Client: The target is a VOC domain-containing protein: MAAPRSLFHLAYHVRDLNVSRQFYKSVLGCREGRSTDTWVDFDFFGHQISLHLGEPFKTTNTGKVGDHMVPMPHLGVILEYPEWRSLADRLIDAKTEFVMEPQIRFEGQPGEQYTMFFRDPSGNPIEVKGFKDLATVYNA

The starting nanobody, numbered sequentially, is: EVQLVESGGGLVQPGRSLTLSCAASGFTGSIFFMGWYRQAPGKQRELVAAIINGLPYYADSVKGRFTISRDNAKNSIYLQMNSLRPEDTALYYCAAQSLSASGLYWGQGTQVTVSS

Computed backbone of the complex, before any changes:
């Protein structure tokens, strides 16, 4: 029997818990966990994030990704391609304002991947990558 | 320079309607958050309604009475406030954030007063 994998945990501020619930549940498809009046946990694609009421951290548009300058720091998750594609379609249908629109990078190369980059309702930057084979996430 | 200019506030009787407008200029990048907060005397500023990543959001206290809409060509939002109550009396602020900004920008506010 395989040992359980460790879970990642990240906490950050959001401006409104109910607005954030609608986004993380209905748009991102995350399952809500425990909550209080000032925070809520989510199962974020198999990892735990904790959203706390408060002013979000500052970011700078200093991360070079291809032809884009993306916010630093940012949260990310890497998904298998079918899940990445499904999420991208939901975000497009919701008319999301993307920092980087859903796109392929390194097409035809060993490091071929899909990515998209957006902000949550409080401006927290999120990148979601997709790979057809997760064994290849470090290939060049 | 980033600017948010509100208009449409005023004095109205209970049960009547008002439309607030907010026009944005000077932003770099697409605006992903644009909406309205309000602050009544002695109260904390609260979110009323916003268009965020293309979706409308409403505070529970205004659902069914207020409607937010956005004109992307004009970088403007509108708040249609129907069935106004004295409890809606507040200074209403437009707020917005673009994809390239690290935080919200705020307008100066427009007063809405609902009374006989």
């Amino acid at each position: 029997m395989a040992a359980p994998r460790s879970l990642f945990h990240l906490a950050y501020h959001v401006r409104d818990l109910n607005v954030s619930r609608q986004f993380y549940k209905s748009v991102l498809g995350c399952r809500e966990g425990r909550s209080t009046d000032t925070w809520v946990d989510f199962d974020f694609f198999g990892h735990q994030i904790s959203l706390h009421l408060g002013e979000p951290f500052k970011t700078t548009n200093t991360g070079k990704v291809g032809d884009h300058m993306v916010p630093m720091p940012h949260l990310g998750v890497i998904l298998e391609y079918p899940e990445w594609r499904s999420l991208a379609d939901r975000l497009i249908d919701a008319k999301t304002e993307f920092v980087m629109e859903p796109q392929i990078r390194f097409e035809g190369q060993p490091g071929e991947q899909y990515t998209m980059f957006f902000r949550d309702p409080s401006g927290n930057p999120i990148e979601v990558k997709g790979f057809k084979d997760l064994a290849t996430v470090y290939n060049a | 320079e980033v600017q948010l200019v509100e208009s449409g506030g005023g004095l109205v009787q209970p049960g009547r309607s008002l439309t607030l407008s907010c026009a944005a200029s000077g932003f770099t990048g697409s605006i992903f958050f644009m909406g309205w907060y309000r602050q009544a005397p002695g109260k904390q500023r609260e979110l009323v309604a916003a268009i965020i990543n293309g979706l409308p959001y409403y505070a529970d206290s205004v659902k069914g009475r207020f409607t937010i809409s956005r004109d992307n060509a004009k970088n403007s939002i509108y708040l249609q406030m129907n069935s106004l109550r004295p409890e809606d009396t507040a200074l209403y602020y437009c707020a917005a954030q673009s994809l390239s900004a690290s935080g919200l920008y705020w307008g100066q506010g427009t007063q809405v007063t609902v009374s006989s």

Consultant: All structures and binding outcomes here are computer predictions, not measurements.

Client: Would you expect p.Leu99Phe + p.Ser102Gln to help this binder engage the target?

Consultant: No, predicted engagement falls sharply. In the binder's CDR3 loop, Leu99 rests against target Glu97, Phe98 and Val99, and its backbone hydrogen-bonds to target Arg119, while Ser102 hardly reaches the target. The variant has no reliable pose, so the start remains the parent.

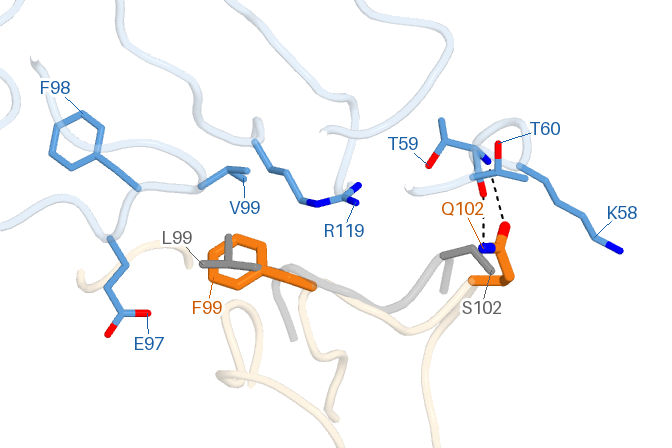
The p.Leu99Phe + p.Ser102Gln sites, with old side chains gray, new ones orange, and target residues including Thr59, Glu97 and Arg119 blue. Only one of the repeated predictions is pictured each time, with dashes for its possible hydrogen bonds; the discussion ignores those that don't recur across predictions.

Client: Does p.Ile31Val + p.Tyr57Lys do anything to binding at all?

Consultant: Yes, it greatly weakens predicted binding, leaving no dependable pose. Binder Ile31 in CDR1 only grazes target Glu97, but Tyr57 in CDR2 lies against target Val19 and Gln22. A flexible, charged lysine may replace that ring poorly.

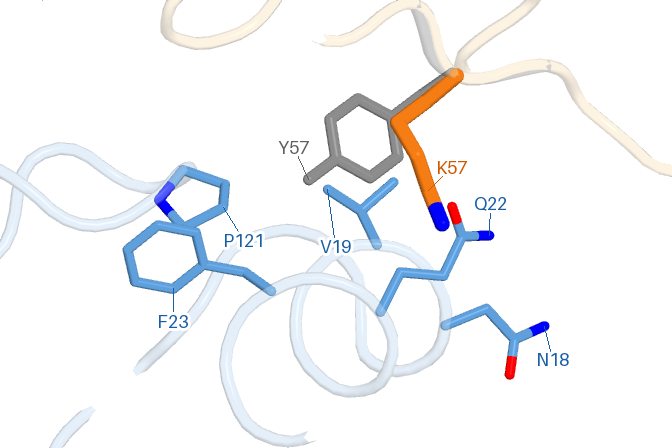
Mutation p.Tyr57Lys, overlaid on the parent's pose, near target Val19 and Gln22.

Client: How does p.Tyr57Ser + p.Leu99Ile affect recognition of the target?

Consultant: Predicted recognition suffers badly, and the binder cannot be placed confidently. Serine removes the ring beside target Val19, and isoleucine moves a branch closer to the backbone beside target Val99. Either could be responsible.

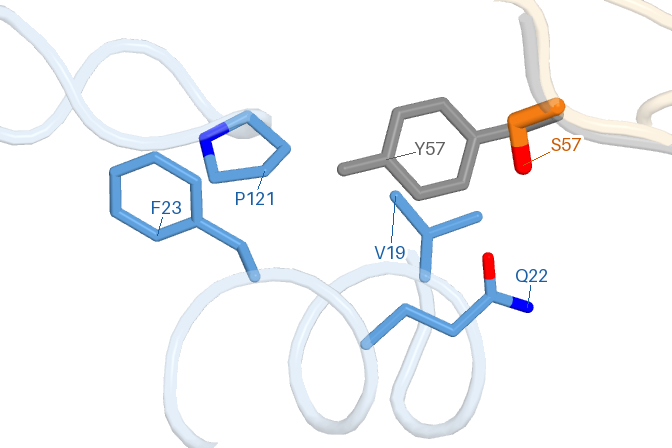
Mutation p.Tyr57Ser, overlaid on the parent's pose, near target Val19 and Gln22.

Client: Should I worry about p.Ile31Lys + p.Tyr57His, or welcome it?

Consultant: Binding is predicted to worsen greatly, again without a trustworthy pose. Histidine's smaller, more polar ring may not reproduce tyrosine's packing, though the new lysine could also matter.

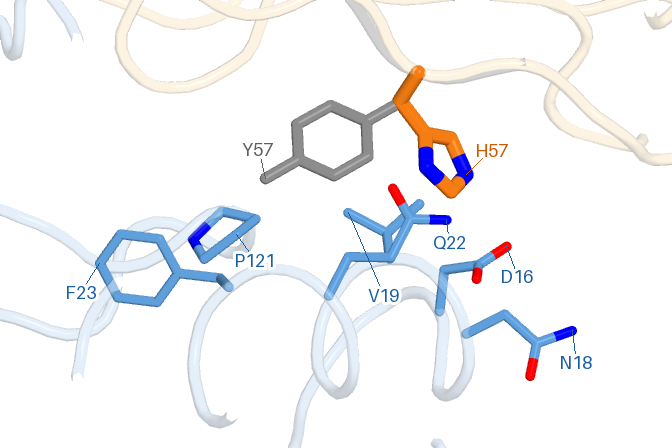
Mutation p.Tyr57His, overlaid on the parent's pose, near target Val19 and Gln22.

Client: Can you tell me whether p.Gly54Ala + p.Ala101Ser improves affinity?

Consultant: Yes, predicted affinity improves, and this becomes the parent. In CDR2, Ala54 packs against target Lys95, which glycine only brushes; its methyl may also steady the loop. Binder residue 101 remains marginal. Binder Ser30 gains a hydrogen bond to target Glu97, while binder Asn53 loses its bond to target Arg119's backbone. The trial isolates neither mutation.

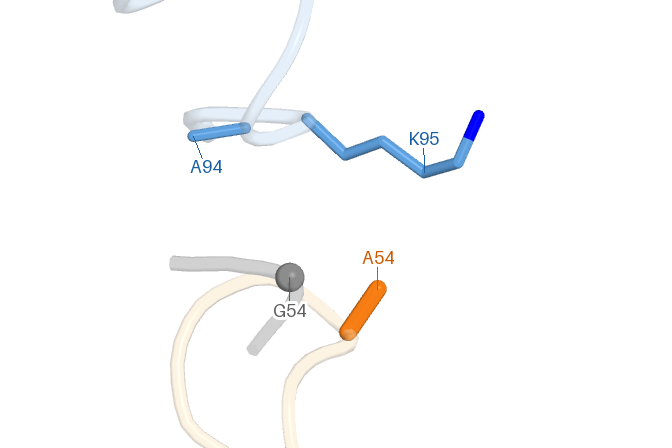
Mutation p.Gly54Ala beside target Ala94 and Lys95.

Client: Would you expect p.Phe32Gln + p.Leu99Asn to help engagement?

Consultant: No, I expect it to hinder engagement severely, and no convincing pose emerges. Binder Phe32 in CDR1 contacts target Glu97, Arg119 and Gly123, sharing this patch with binder Leu99. Polar amides probably cover the carbon stretches of those charged side chains less well.

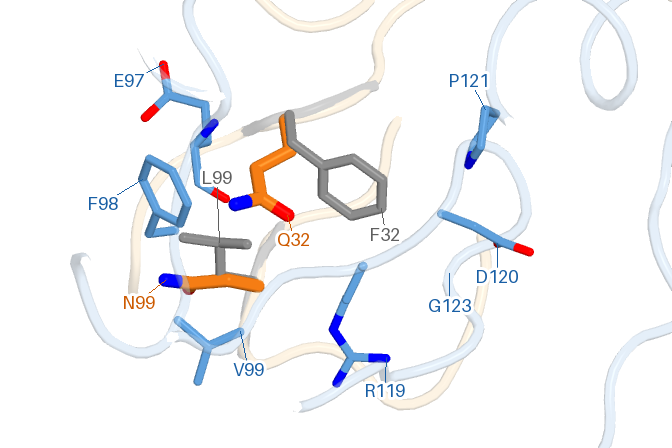
Mutations p.Phe32Gln + p.Leu99Asn, overlaid on the parent's pose, near target Glu97 and Arg119.

Client: Does p.Ile52Val + p.Leu55Ile do anything to binding?

Consultant: Yes, it strengthens predicted binding, and both CDR2 mutations carry forward. The smaller Val52 still meets target Pro121, and Ile55 skims target Val27 and Ala94. Binder Phe32 now reaches that proline too, while binder Leu99 loses target Phe98. Subtle hydrophobic repacking may explain the gain.

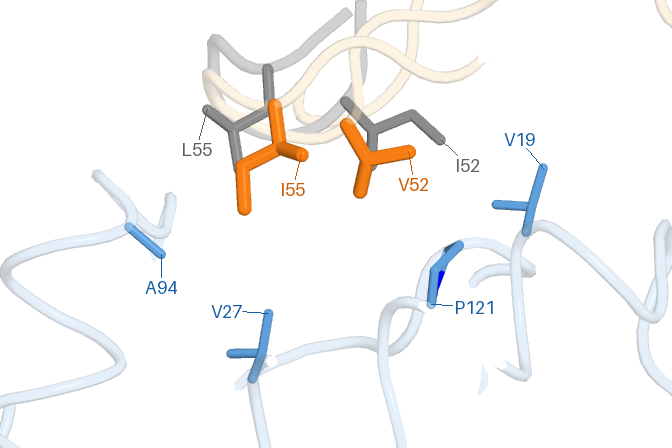
Mutations p.Ile52Val + p.Leu55Ile with target Val27, Ala94 and Pro121.

Client: What is the effect of p.Ser30Arg + p.Asn53Gly on recognition?

Consultant: Predicted recognition improves, making this the parent. In CDR1, Arg30 replaces serine's hydrogen bond to target Glu97 with a salt bridge. Gly53 gives up asparagine's contacts with target Thr96 and Glu97, but binder Ala54 gains a backbone-to-backbone hydrogen bond with target Ala94, against which binder Ile55 now settles. Charge pairing, glycine's flexibility or both may help.

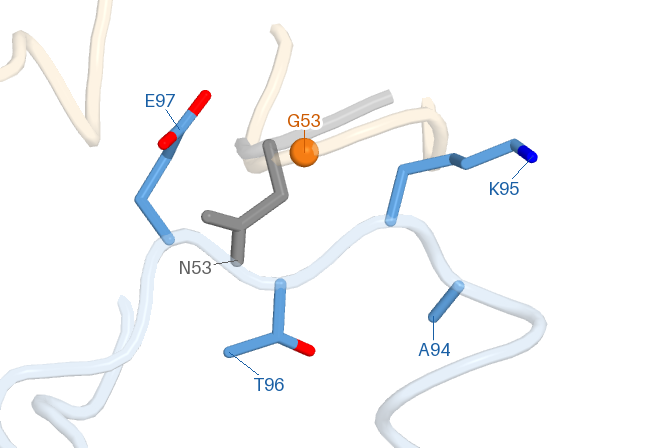
Mutation p.Asn53Gly beside target Ala94, Thr96 and Glu97.

Client: Does p.Gly53Ser + p.Leu104Gln improve affinity?

Consultant: No, predicted affinity drops steeply. Ser53 recovers asparagine's contacts, but binder Ala54 and Ile55 lose their hold on target Ala94, and binder Leu99 loses target Val99. In CDR3, Gln104 still lies against target Arg15, as leucine does. A side chain at 53 may disturb CDR2's seating, although glutamine's polarity could also cost.

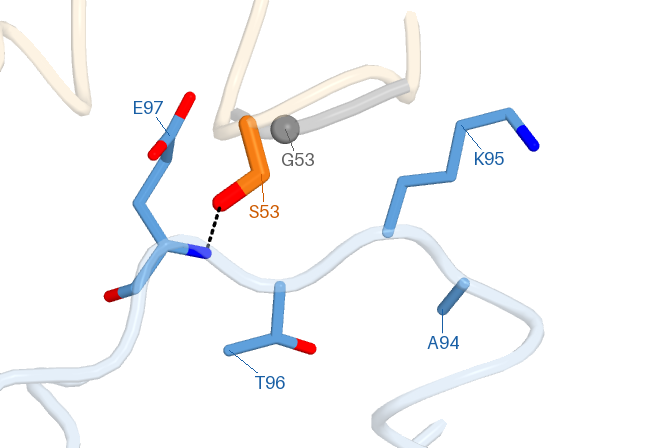
Mutation p.Gly53Ser beside target Ala94, Thr96 and Glu97.

Client: Would you expect p.Val52Met + p.Leu99Tyr to help engagement?

Consultant: No, modelled engagement is far poorer. Met52 keeps target Pro121 and adds Asp120. Tyr99 reaches target Phe98 and hydrogen-bonds to target Glu97's backbone, but loses leucine's backbone bond to target Arg119. Extra bulk may be unwelcome, though the contacts don't explain so large a drop.

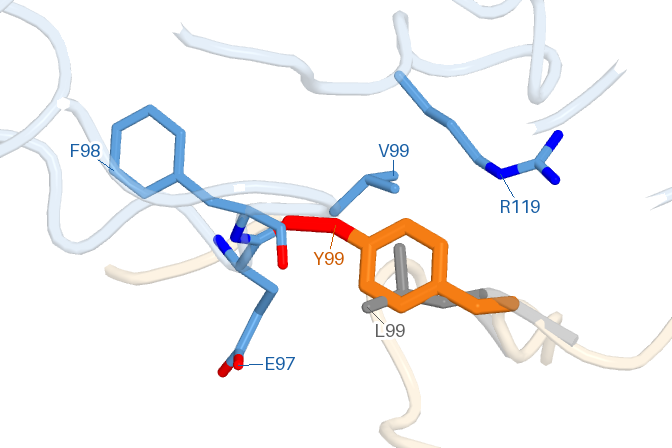
Mutation p.Leu99Tyr among target Glu97, Phe98, Val99 and Arg119.

Client: Does p.Ala54Gly + p.Leu104Gln change binding at all?

Consultant: Yes, it weakens predicted binding considerably, and the pose shifts. Gly54 loses the backbone bond to target Ala94, and Gln104 makes no lasting contact. CDR2 finds other contacts, but binder Phe32, Leu47 and Leu99 part from target Glu97, Asp16 and Val99, respectively. The replaced residues may together keep the binder aligned.

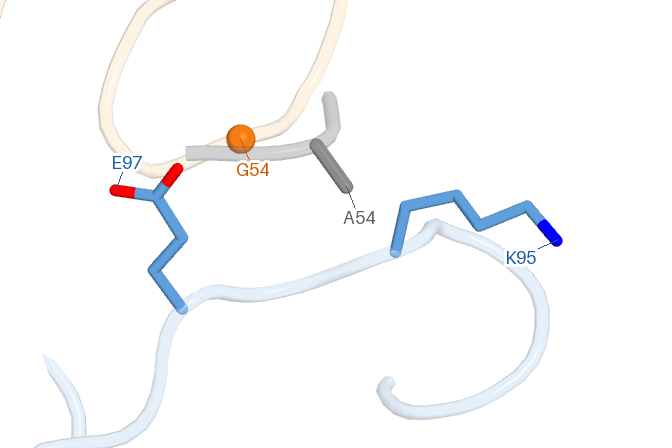
Mutation p.Ala54Gly near target Lys95 and Glu97, with the parent overlaid on the new pose.

Client: How does recognition respond to p.Tyr57Ser + p.Gln97Asp?

Consultant: It is predicted to suffer heavily. Ser57 keeps target Val19 but loses Gln22. In CDR3, Asp97 turns glutamine's hydrogen bond with target Arg15 into a salt bridge, while binder Leu99 loses its bond to target Arg119. A new charge pair apparently guarantees nothing.

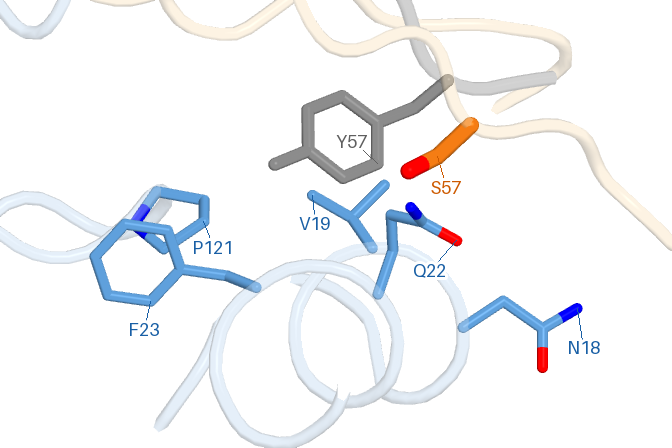
Mutation p.Tyr57Ser near target Val19, Gln22 and Phe23.

Client: Is p.Tyr57Ala + p.Leu99Phe a risk to binding or a benefit?

Consultant: Binding is predicted to be much worse. Ala57 keeps target Val19 but falls short of Gln22. Phe99 adds target Phe98, and its backbone bonds to target Asn61 instead of Arg119. Losing tyrosine's broad face and enlarging leucine may both hurt.

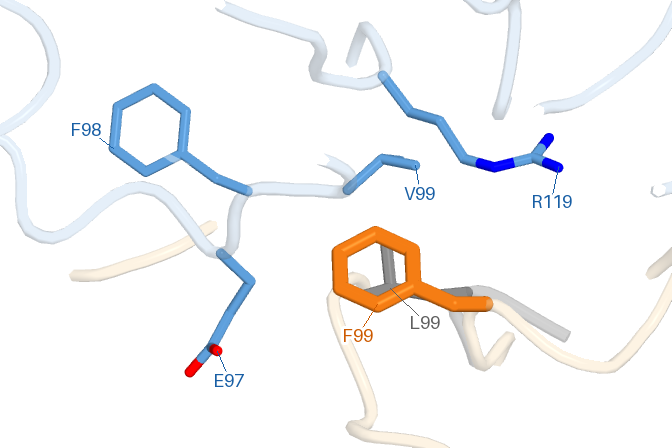
Mutation p.Leu99Phe among target Glu97, Phe98, Val99 and Arg119.

Client: Can you say whether p.Ala54Gly + p.Leu104Glu improves affinity?

Consultant: Computed affinity drops sharply. Glutamate could in principle pair with target Arg15, yet it loses leucine's packing and finds no stable partner. The pose shifts, with the same contact changes as p.Ala54Gly + p.Leu104Gln, suggesting a shared cause: losing alanine, leucine or both.

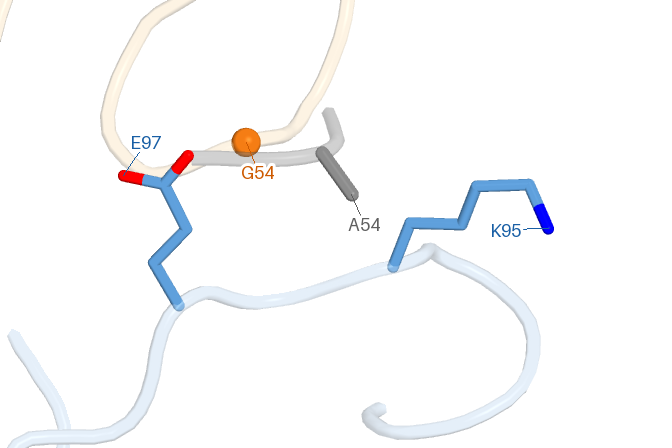
Mutation p.Ala54Gly beside target Lys95 and Glu97, with the parent superimposed on the new pose.

Client: Would you expect p.Leu99Tyr + p.Ser102Gln to help engagement?

Consultant: No, predicted engagement is far weaker. Gln102 hydrogen-bonds to target Thr59's backbone, and Tyr99 bonds to target Asn61 and Glu97 rather than Arg119. Meanwhile, binder Phe32 loses target Glu97, and binder Ala54 loses its bond to target Ala94. The new bonds seem to come at the expense of the existing fit.

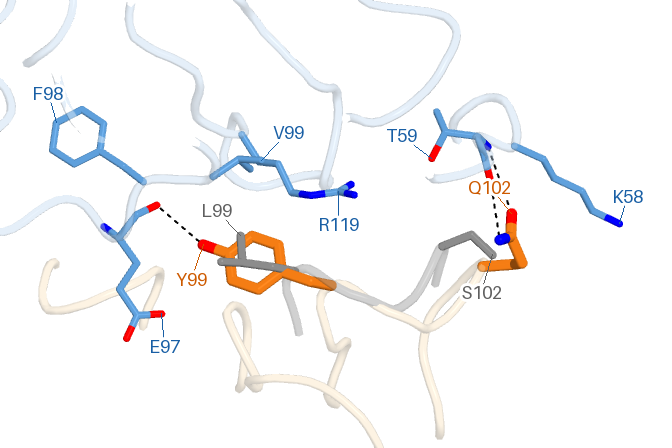
Mutations p.Leu99Tyr + p.Ser102Gln with target Thr59, Glu97 and Arg119.

Client: Does p.Phe32Asn + p.Leu99Tyr do anything to binding?

Consultant: Yes, it greatly weakens predicted binding, and no credible pose remains. Asparagine removes the ring covering target Glu97, Arg119 and Gly123, while tyrosine adds bulk nearby, plausibly disrupting their shared patch.

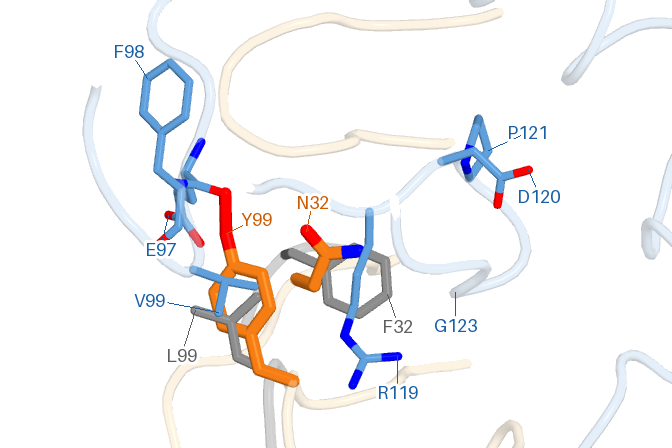
Mutations p.Phe32Asn + p.Leu99Tyr with target Glu97, Arg119 and Gly123.

Client: Which design ranks highest overall?

Consultant: The one carrying p.Ser30Arg + p.Ile52Val + p.Asn53Gly + p.Gly54Ala + p.Leu55Ile + p.Ala101Ser. It is predicted to bind far better than the start, with a confidently modelled interface: EVQLVESGGGLVQPGRSLTLSCAASGFTGRIFFMGWYRQAPGKQRELVAAIVGAIPYYADSVKGRFTISRDNAKNSIYLQMNSLRPEDTALYYCAAQSLSSSGLYWGQGTQVTVSS

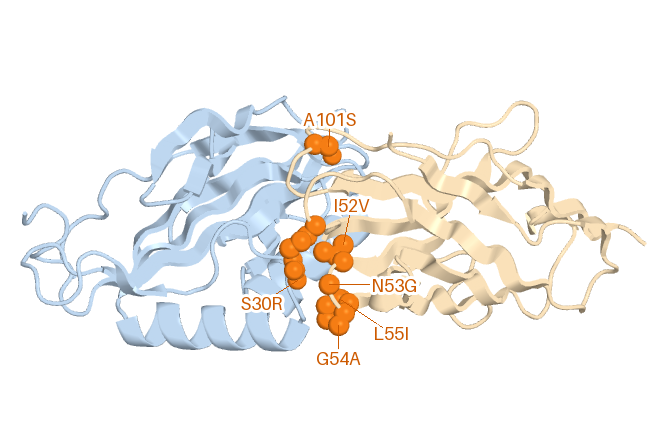
The final complex, with target pale blue, binder pale orange and side chains differing from the start as orange spheres.

Client: What does this target want from a binder?

Consultant: The predictions favor hydrophobic cover around target Glu97 and Arg119, supplied by the binder's aromatic Phe32 and medium-sized Leu99, with positive Arg30 pairing with that glutamate. In CDR2, they favor compact Val52 against target Pro121, small Gly53 and Ala54 followed by Ile55 near target Ala94, and the Tyr57 ring against target Val19 and Gln22. Binder Leu104 and Gln97 offer target Arg15 packing and a hydrogen bond, while framework Leu47 meets target Asp16.

They disfavor aromatic rings at binder position 99, polar replacements at 32 or 104, and giving up Tyr57 or Ala54. Because the mutations come in pairs, these individual preferences are inferences. Overall, the predictions favor preserving close packing and backbone bonds over adding contacts that displace them.